# Fitting a minibinder to dihydrolipoamide acyltransferase

The binder covered an exposed strand edge and a neighbouring stretch of loops and short helix on dihydrolipoamide acyltransferase from Betaproteobacteria. All structures and changes in binding described here came from computation, not experiment.

Target sequence: MSRIVEVRIPKFPECWDSCGNCANGEVVVDDVLVLPGDRVEREDNLIVLETGKVALDIPTPSDGRVVELHVAAGDAVNEGQLILTLEIA

Starting binder, 82 residues: SNNGPIYVFIAGDSMIALRYNYDRREYALNLSFLEDSGGMYRLRMRFKEKDDALAMLRAFIEHDRYYREPAKEALAVLEKMN

Predicted structure:
Amino acid sequence: MSRIVEVRIPKFPECWDSCGNCANGEVVVDDVLVLPGDRVEREDNLIVLETGKVALDIPTPSDGRVVELHVAAGDAVNEGQLILTLEIA
Amino acid sequence: SNNGPIYVFIAGDSMIALRYNYDRREYALNLSFLEDSGGMYRLRMRFKEKDDALAMLRAFIEHDRYYREPAKEALAVLEKMN
Repeated sequence: MSRIVEVRIPKFPECWDSCGNCANGEVVVDDVLVLPGDRVEREDNLIVLETGKVALDIPTPSDGRVVELHVAAGDAVNEGQLILTLEIA
Repeated sequence: SNNGPIYVFIAGDSMIALRYNYDRREYALNLSFLEDSGGMYRLRMRFKEKDDALAMLRAFIEHDRYYREPAKEALAVLEKMN
């Protein structure tokens, strides 16, 4: 009936480390905008990442209900790292 | 909310959407890339300064295989924004 999907940090642009315009170091979770049980709609932001030069918003890929959070504010994160799980129809 | 128009630039499997958000006074670059497996990657970048958004688009043009082409179009539009 419903299924659980994983939401992960997306692939960063190829210039991320090479040009100095994207980040000064680690990518860190600045804020987690949702809680377990929250319903989200496609394009709603789930977390904000801070890179030193730019704020990155990570939107949900689909409608759903947040089941479990796997990151917290202050965490350093990498591409592909699990952010949270969603229950989708 | 008082948002400006969205400009969308698509080349192959990549897309850049450009907007100025009047409420936040920020430029936004929304990046999408369709993987060969059919997955869609989405990332939204926010910049307070126009020059930082311009520099990002120039870096895409110079260094990024996937966003290079839509970045050329986005850059031309952003340069003309007030």

The binder's fourth strand paired with target Ala55 and Asp57, its first helix lay against target Cys15, Cys19 and Cys22, and the following loop met target Glu14. Each candidate was made from and compared with the reference, the best design up to that point. All mutations were in the binder.

## The paired strand and its flanks

Candidate 1, p.Leu43Gln/p.Asp64Ser, ranked lower than the starting design. Leucine had rested against target Pro10 and Leu56; glutamine touched target Pro13 and Leu56 and hydrogen-bonded to the backbone of target Lys11. Serine removed a like-charge pairing with target Glu14, but placing an amide among nonpolar groups may have cost more.

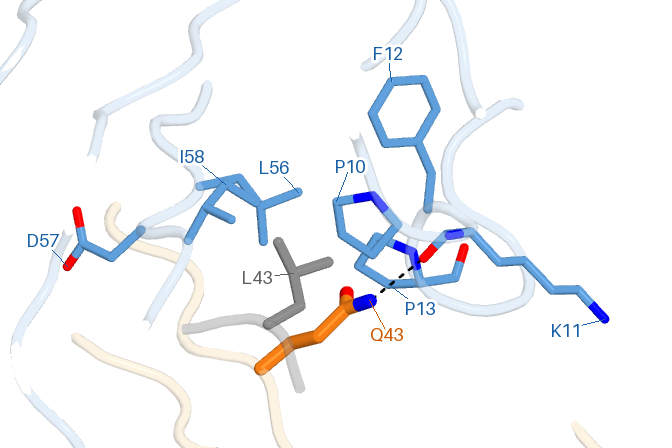
The p.Leu43Gln site, with the old side chain gray, the new one orange, and target residues including Pro10, Lys11 and Leu56 blue. In every panel, a dashed line is a polar contact in that particular model; the text follows the consensus of the predictions, so the two can differ.

Computed binding went down with p.Leu31Phe/p.Arg42Leu. Binder Arg42 had formed a salt bridge with target Glu43, whereas leucine only grazed target Pro10 and Pro59. Since binder position 31 had scarcely reached the target, the lost charge pair seemed the likelier cause.

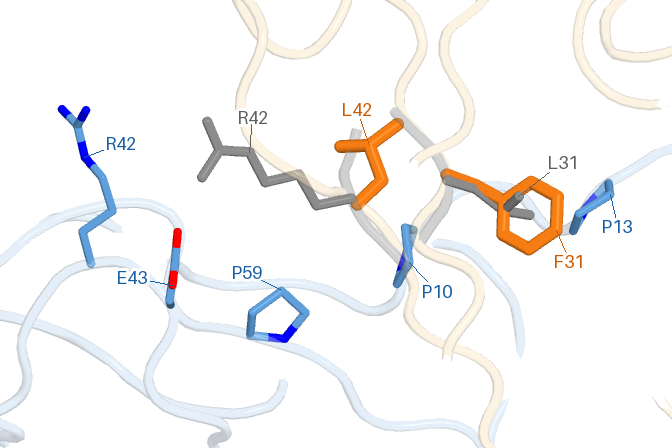
Mutations p.Leu31Phe/p.Arg42Leu with target Pro13, Glu43 and Pro59.

The pair p.Arg46Gln/p.Phe47Met was predicted to be deleterious. Glutamine preserved the backbone pairing with target Ala55 but replaced the salt bridge to target Asp57 with a hydrogen bond, probably a weaker attraction. Methionine covered target Val54, as phenylalanine had.

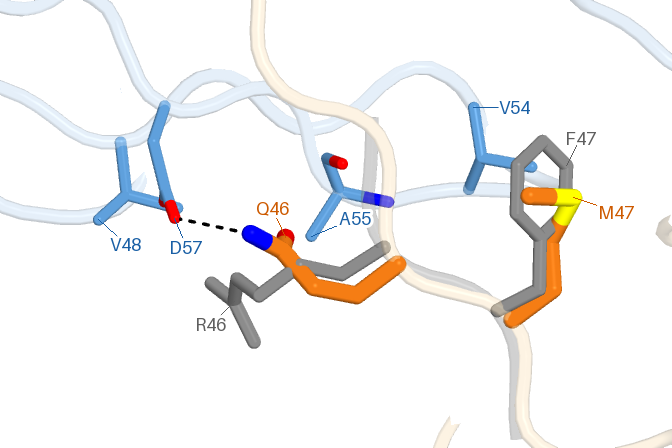
Mutations p.Arg46Gln/p.Phe47Met with target Val54, Ala55 and Asp57.

With p.Arg24Phe/p.Leu43Lys/p.Tyr66Leu, predicted binding was greatly reduced, and the binder could not be placed reliably. Binder Arg24 had made no lasting contact, while Tyr66 had leaned on target Glu14. Lysine put a charge where leucine had met nonpolar target Pro10 and Leu56, a plausible mismatch.

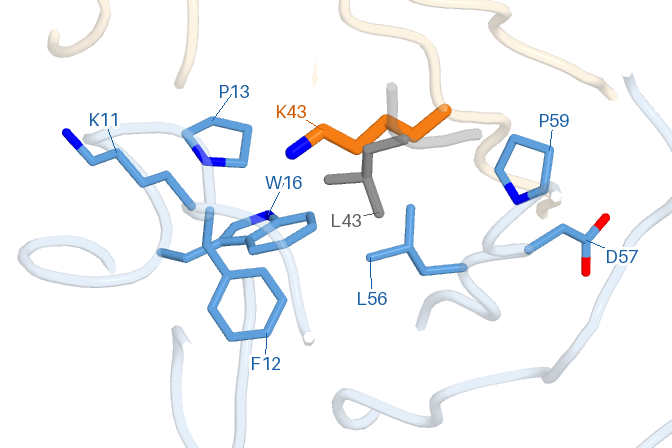
Mutation p.Leu43Lys with target Phe12, Pro13 and Leu56.

Candidate 5, p.Arg46Asn/p.Arg65His, was less likely to bind, by the model. Hydrogen bonds replaced the salt bridges to target Asp57 and Glu14. Asparagine also lost the backbone bond to target Ala55, which may have loosened the strand pairing.

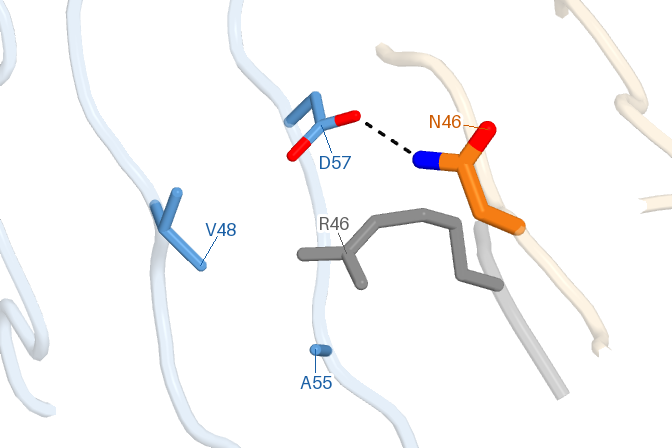
Mutation p.Arg46Asn with target Val48, Ala55 and Asp57.

Computed binding fell sharply with p.Arg24Glu/p.Leu43Lys, and no dependable complex emerged. Binder position 24 had lain outside the interface, and two very different residues there had now given the same result. This implicated the shared lysine, presumably costly to bury against target Leu56.

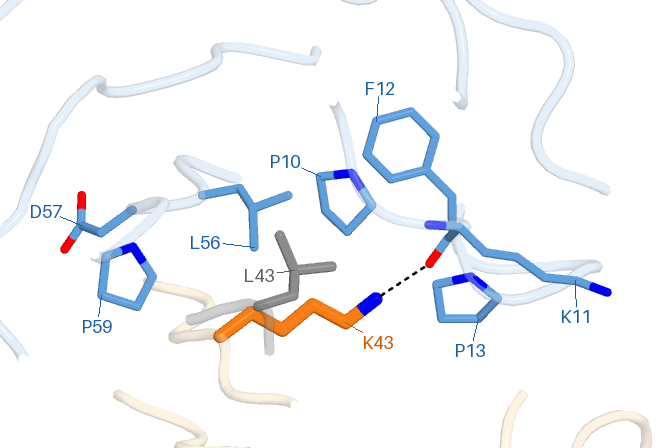
Mutation p.Leu43Lys with target Pro10, Pro13 and Leu56.

## The helix, its loop and the adjoining strand

Predicted binding was improved by p.Phe60Met/p.Arg65Ser, and candidate 7 became the reference. Phenylalanine had pressed on target Pro13 and Cys15, whereas methionine only brushed the latter. Serine gave up the salt bridge to target Glu14 but hydrogen-bonded to it through both backbone and side chain. Elsewhere, binder Leu43 reached target Phe12, and binder Arg44 reached target Glu43 and Pro59. The smaller residues may have let the strand settle differently, though neither could be credited alone.

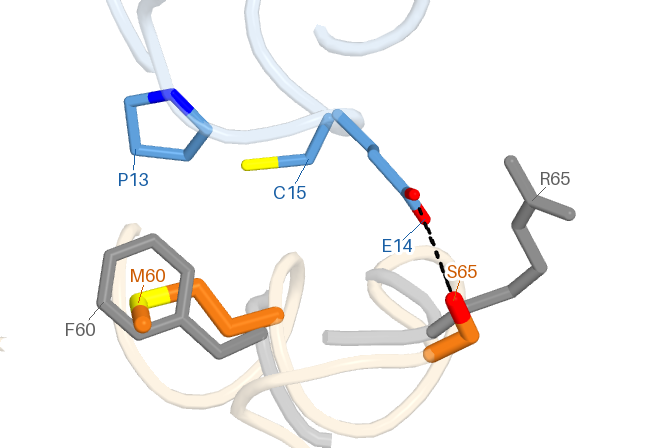
Mutations p.Phe60Met/p.Arg65Ser with target Pro13, Glu14 and Cys15.

On this background, p.Met45Phe/p.Asp52Leu ranked lower. The aromatic ring retained methionine's contacts with target Val54 and Leu56 and added Pro13 and Trp16. Leucine lay against target Asn21, whereas aspartate had touched target Lys53, so a lost electrostatic attraction may have outweighed the extra packing.

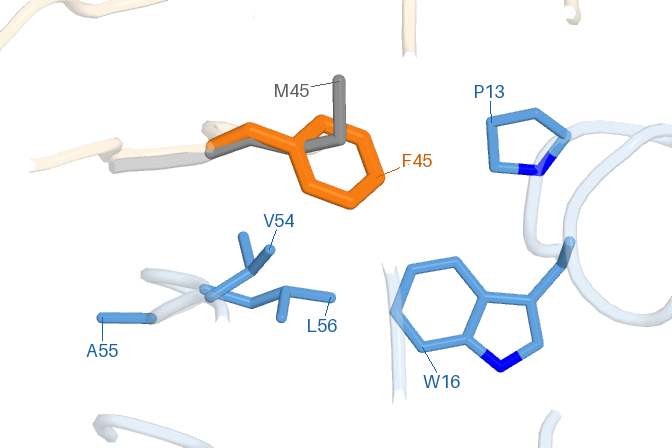
Mutation p.Met45Phe with target Pro13, Trp16, Val54 and Leu56.

Candidate 9, p.Arg42Lys/p.Ala59Val, reduced predicted binding. Lysine kept the salt bridge to target Glu43 but lacked the reference arginine's contacts with target Pro59 and the Thr60 backbone. Binder Arg44 also lost its bonds to target Glu43 and Asn45. Although valine added a contact with target Cys22, the strand's altered polar network may have mattered more.

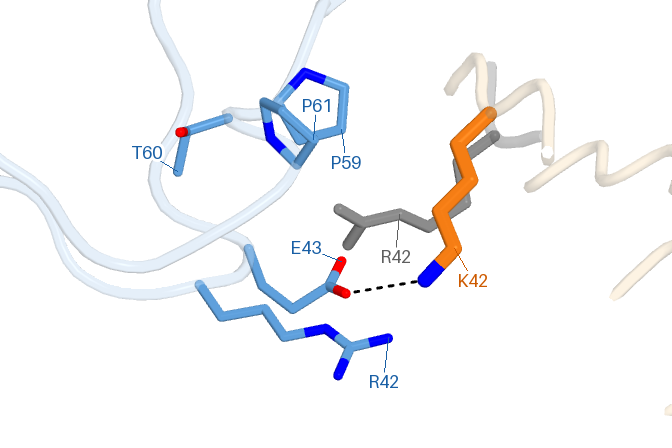
Mutation p.Arg42Lys with target Glu43, Pro59 and Thr60.

## The polar patch around target Glu43 and Asp57

The combination p.Arg42Asn/p.Arg44Leu/p.Ala59Leu was predicted to be strongly deleterious. Replacing both arginines removed their salt bridges to target Glu43, although backbone pairing with target Asp57 survived. The binder helix lost contacts with target Cys19, Cys22 and Lys53, suggesting that leucine was too bulky at position 59.

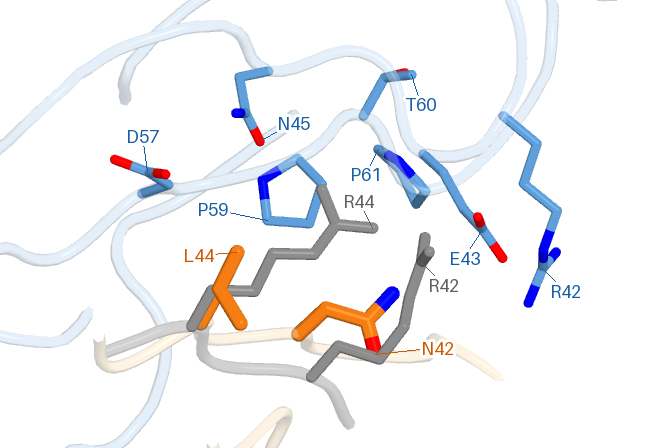
Mutations p.Arg42Asn/p.Arg44Leu with target Glu43, Asp57 and Pro59.

Candidate 11 carried p.Arg42Asp/p.Asp52Gln/p.Met56Ile and ranked lower. Aspartate formed a salt bridge with the target's own Arg42, but binder positions 42 and 44 both lost theirs to target Glu43. Glutamine bonded to the backbone of target Lys53, and isoleucine touched target Asn21 instead of Trp16. The new contacts apparently did not repay the losses.

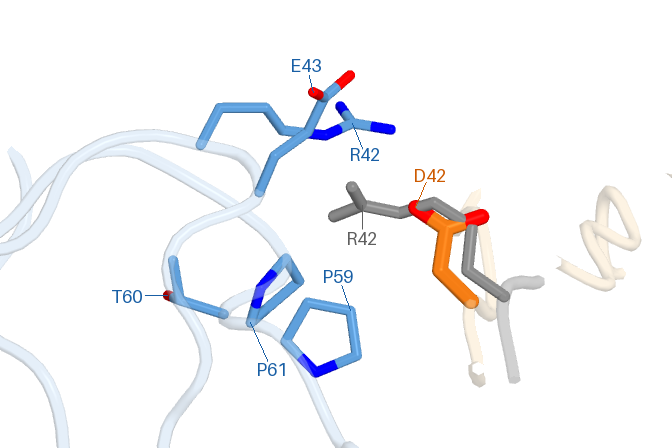
Mutation p.Arg42Asp with target Arg42, Glu43 and Pro59.

By the model, p.Ser32Lys/p.Arg44Gln/p.Met60Phe made binding less likely. Lysine hardly reached target Glu43, and glutamine exchanged arginine's bonds to target Glu43 and Asn45 for a side-chain bond to Asp57. The restored phenylalanine regained target Pro13, while binder Tyr66 left target Glu14. These contacts did not single out a cause.

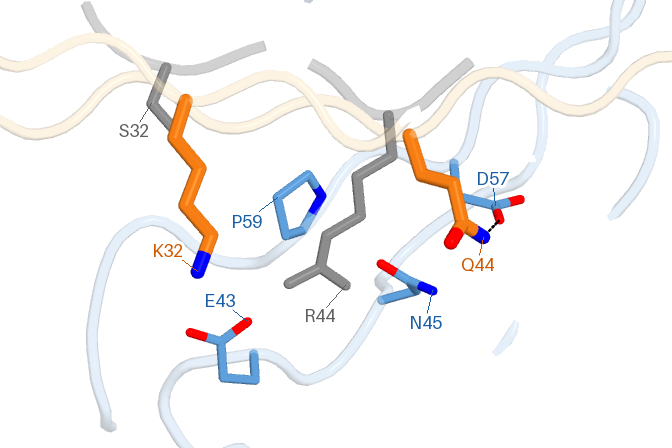
Mutations p.Ser32Lys/p.Arg44Gln with target Glu43, Asn45 and Asp57.

Computed binding dropped steeply for p.Arg44Tyr/p.Arg46Thr/p.Asp64Arg. Its placement was too uncertain to reveal new contacts. The strand's arginines had paired with target Glu43 and Asp57, so removing both probably suited this acidic patch poorly, though the charge reversal beside target Glu14 could also have contributed.

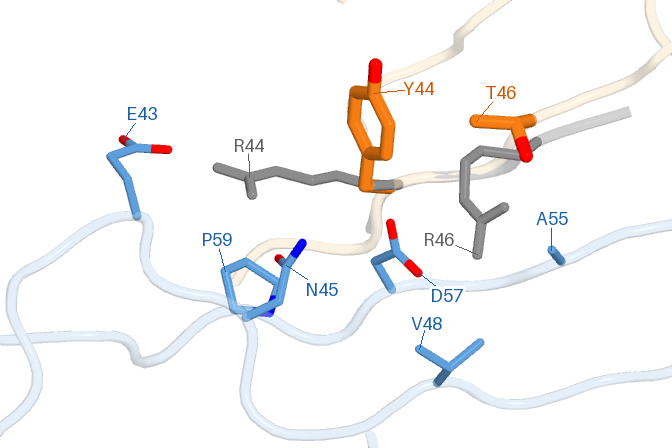
Mutations p.Arg44Tyr/p.Arg46Thr with target Glu43, Ala55 and Asp57.

## The two faces of the paired strand

Candidate 14, p.Leu43Glu/p.Arg46Phe/p.Ser65Pro, ranked far lower and gave no trustworthy bound arrangement. Each mutation offered a possible reason. Glutamate brought charge to a position facing target Phe12 and Leu56, phenylalanine could not form a salt bridge with target Asp57, and proline lacked a backbone hydrogen to donate to target Glu14.

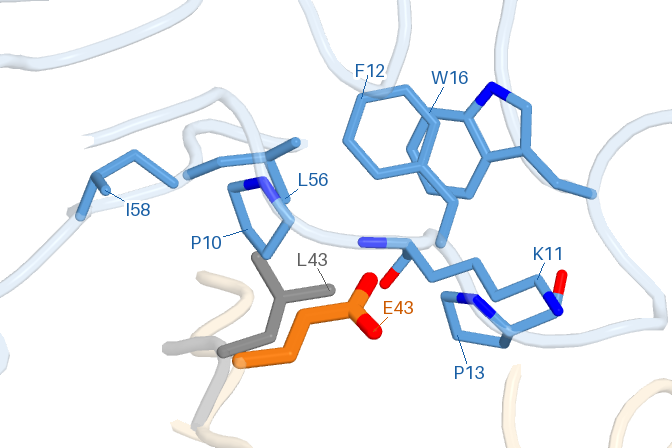
Mutation p.Leu43Glu, laid onto the earlier design's pose, with target Phe12, Pro13 and Leu56.

Predicted binding was much reduced by p.Leu43Met/p.Phe47Asp/p.His63Phe. The binder shifted, with methionine meeting target Val54 and Leu56, and the new phenylalanine meeting target Cys15 and Ser18. Aspartate made no stable contact where binder Phe47 had covered target Val54, so the strand may have lost a hydrophobic anchor.

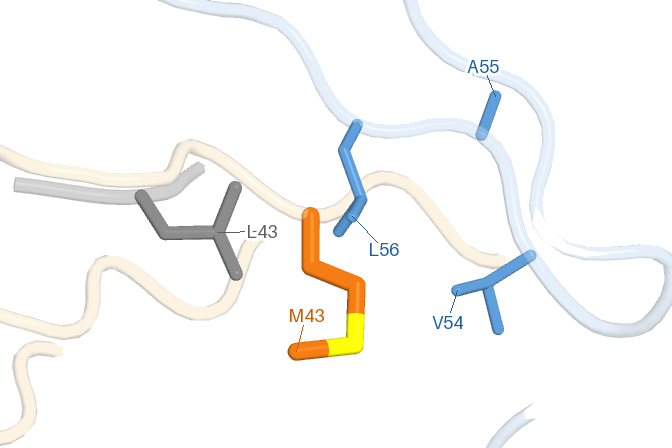
Mutation p.Leu43Met, with the old binder laid onto the new pose, beside target Val54, Ala55 and Leu56.

The set p.Ile10Arg/p.Asn21Asp/p.Arg44Gln was predicted to be about neutral and was not kept. Binder positions 10 and 21 made no lasting target contact before or after. Glutamine again released target Glu43 while bonding to target Asp57 through backbone and side chain, suggesting that position 44 did not need a charge.

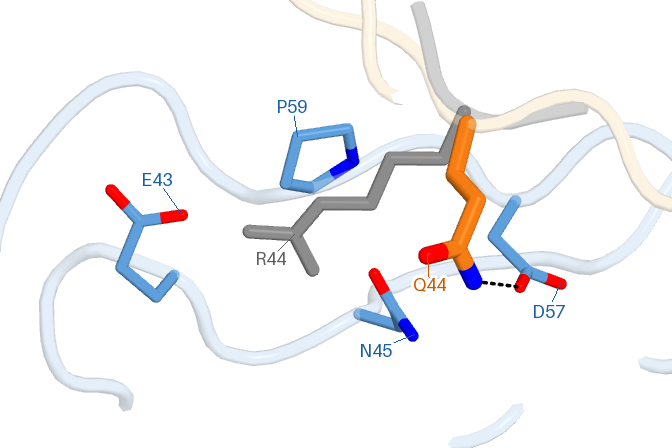
Mutation p.Arg44Gln with target Glu43, Asn45 and Asp57.

Candidate 17, p.Asn21Asp/p.Arg44Gln/p.Tyr67Phe, was predicted to be beneficial and became the reference. Glutamine once more traded target Glu43 for a side-chain bond to Asp57, while binder Met60 settled on target Cys15 and binder His63 reached target Ser18. Comparison with candidate 16 pointed to gaining binder Phe67 or keeping Ile10. Neither steadily touched the target, so any effect was probably indirect.

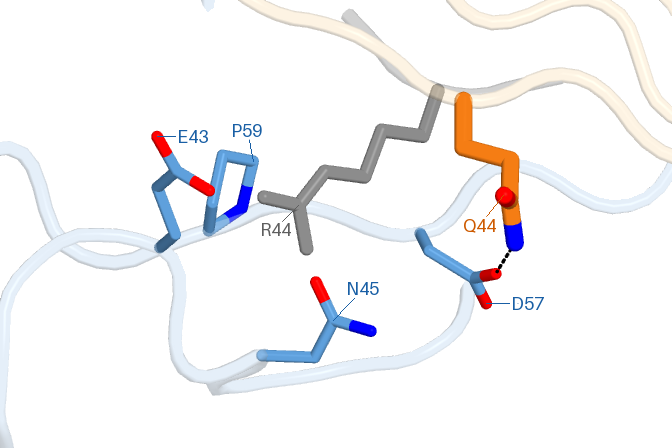
Mutation p.Arg44Gln with target Glu43, Asp57 and Pro59.

With p.Arg46Leu/p.Ala55Thr, the design was far less likely to bind, by the model. Leucine maintained backbone pairing with target Ala55 but lost the salt bridge to target Asp57, the likeliest explanation. Threonine, like the alanine before it, only skimmed target Cys19, while binder Met56 lost touch with target Cys22.

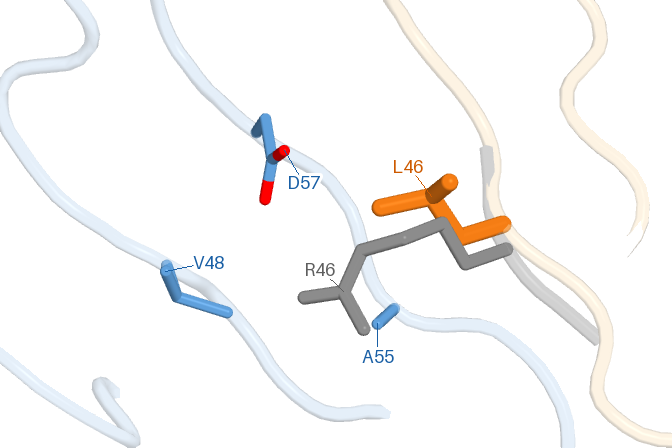
Mutation p.Arg46Leu with target Val48, Ala55 and Asp57.

## The whole interface

Candidate 17 was the best overall, carrying p.Asn21Asp/p.Arg44Gln/p.Phe60Met/p.Arg65Ser/p.Tyr67Phe. It ranked far higher than the start, with a confidently predicted interface.

Final sequence: SNNGPIYVFIAGDSMIALRYDYDRREYALNLSFLEDSGGMYRLQMRFKEKDDALAMLRAMIEHDSYFREPAKEALAVLEKMN

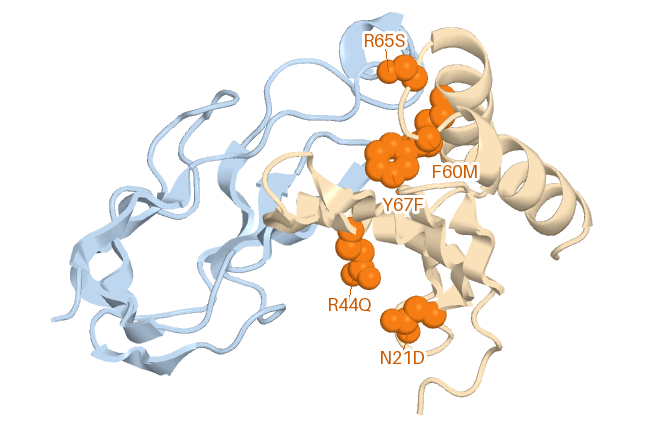
The final complex, with the target pale blue, the binder pale orange, and side chains that differ from the start as orange spheres.

The predictions favored a binder strand paired through positions 44 and 46 with the backbone of target Asp57 and Ala55. On its nonpolar face, binder Leu43, Met45 and Phe47 covered target Pro13, Val54 and Leu56. On its polar face, binder Arg42 and Arg46 met target Glu43 and Asp57, while position 44 accepted glutamine or arginine. The favored helix presented Met56, a small Ala59, Met60 and His63 to the target's cysteines, and binder Asp64 and Ser65 hydrogen-bonded to target Glu14.

Because mutations came in groups, individual preferences remained inferences. Within that limit, the predictions favored avoiding polar or charged side chains at binder position 43, an acid at 47, added bulk at 59, and the loss of arginine at 42 or 46.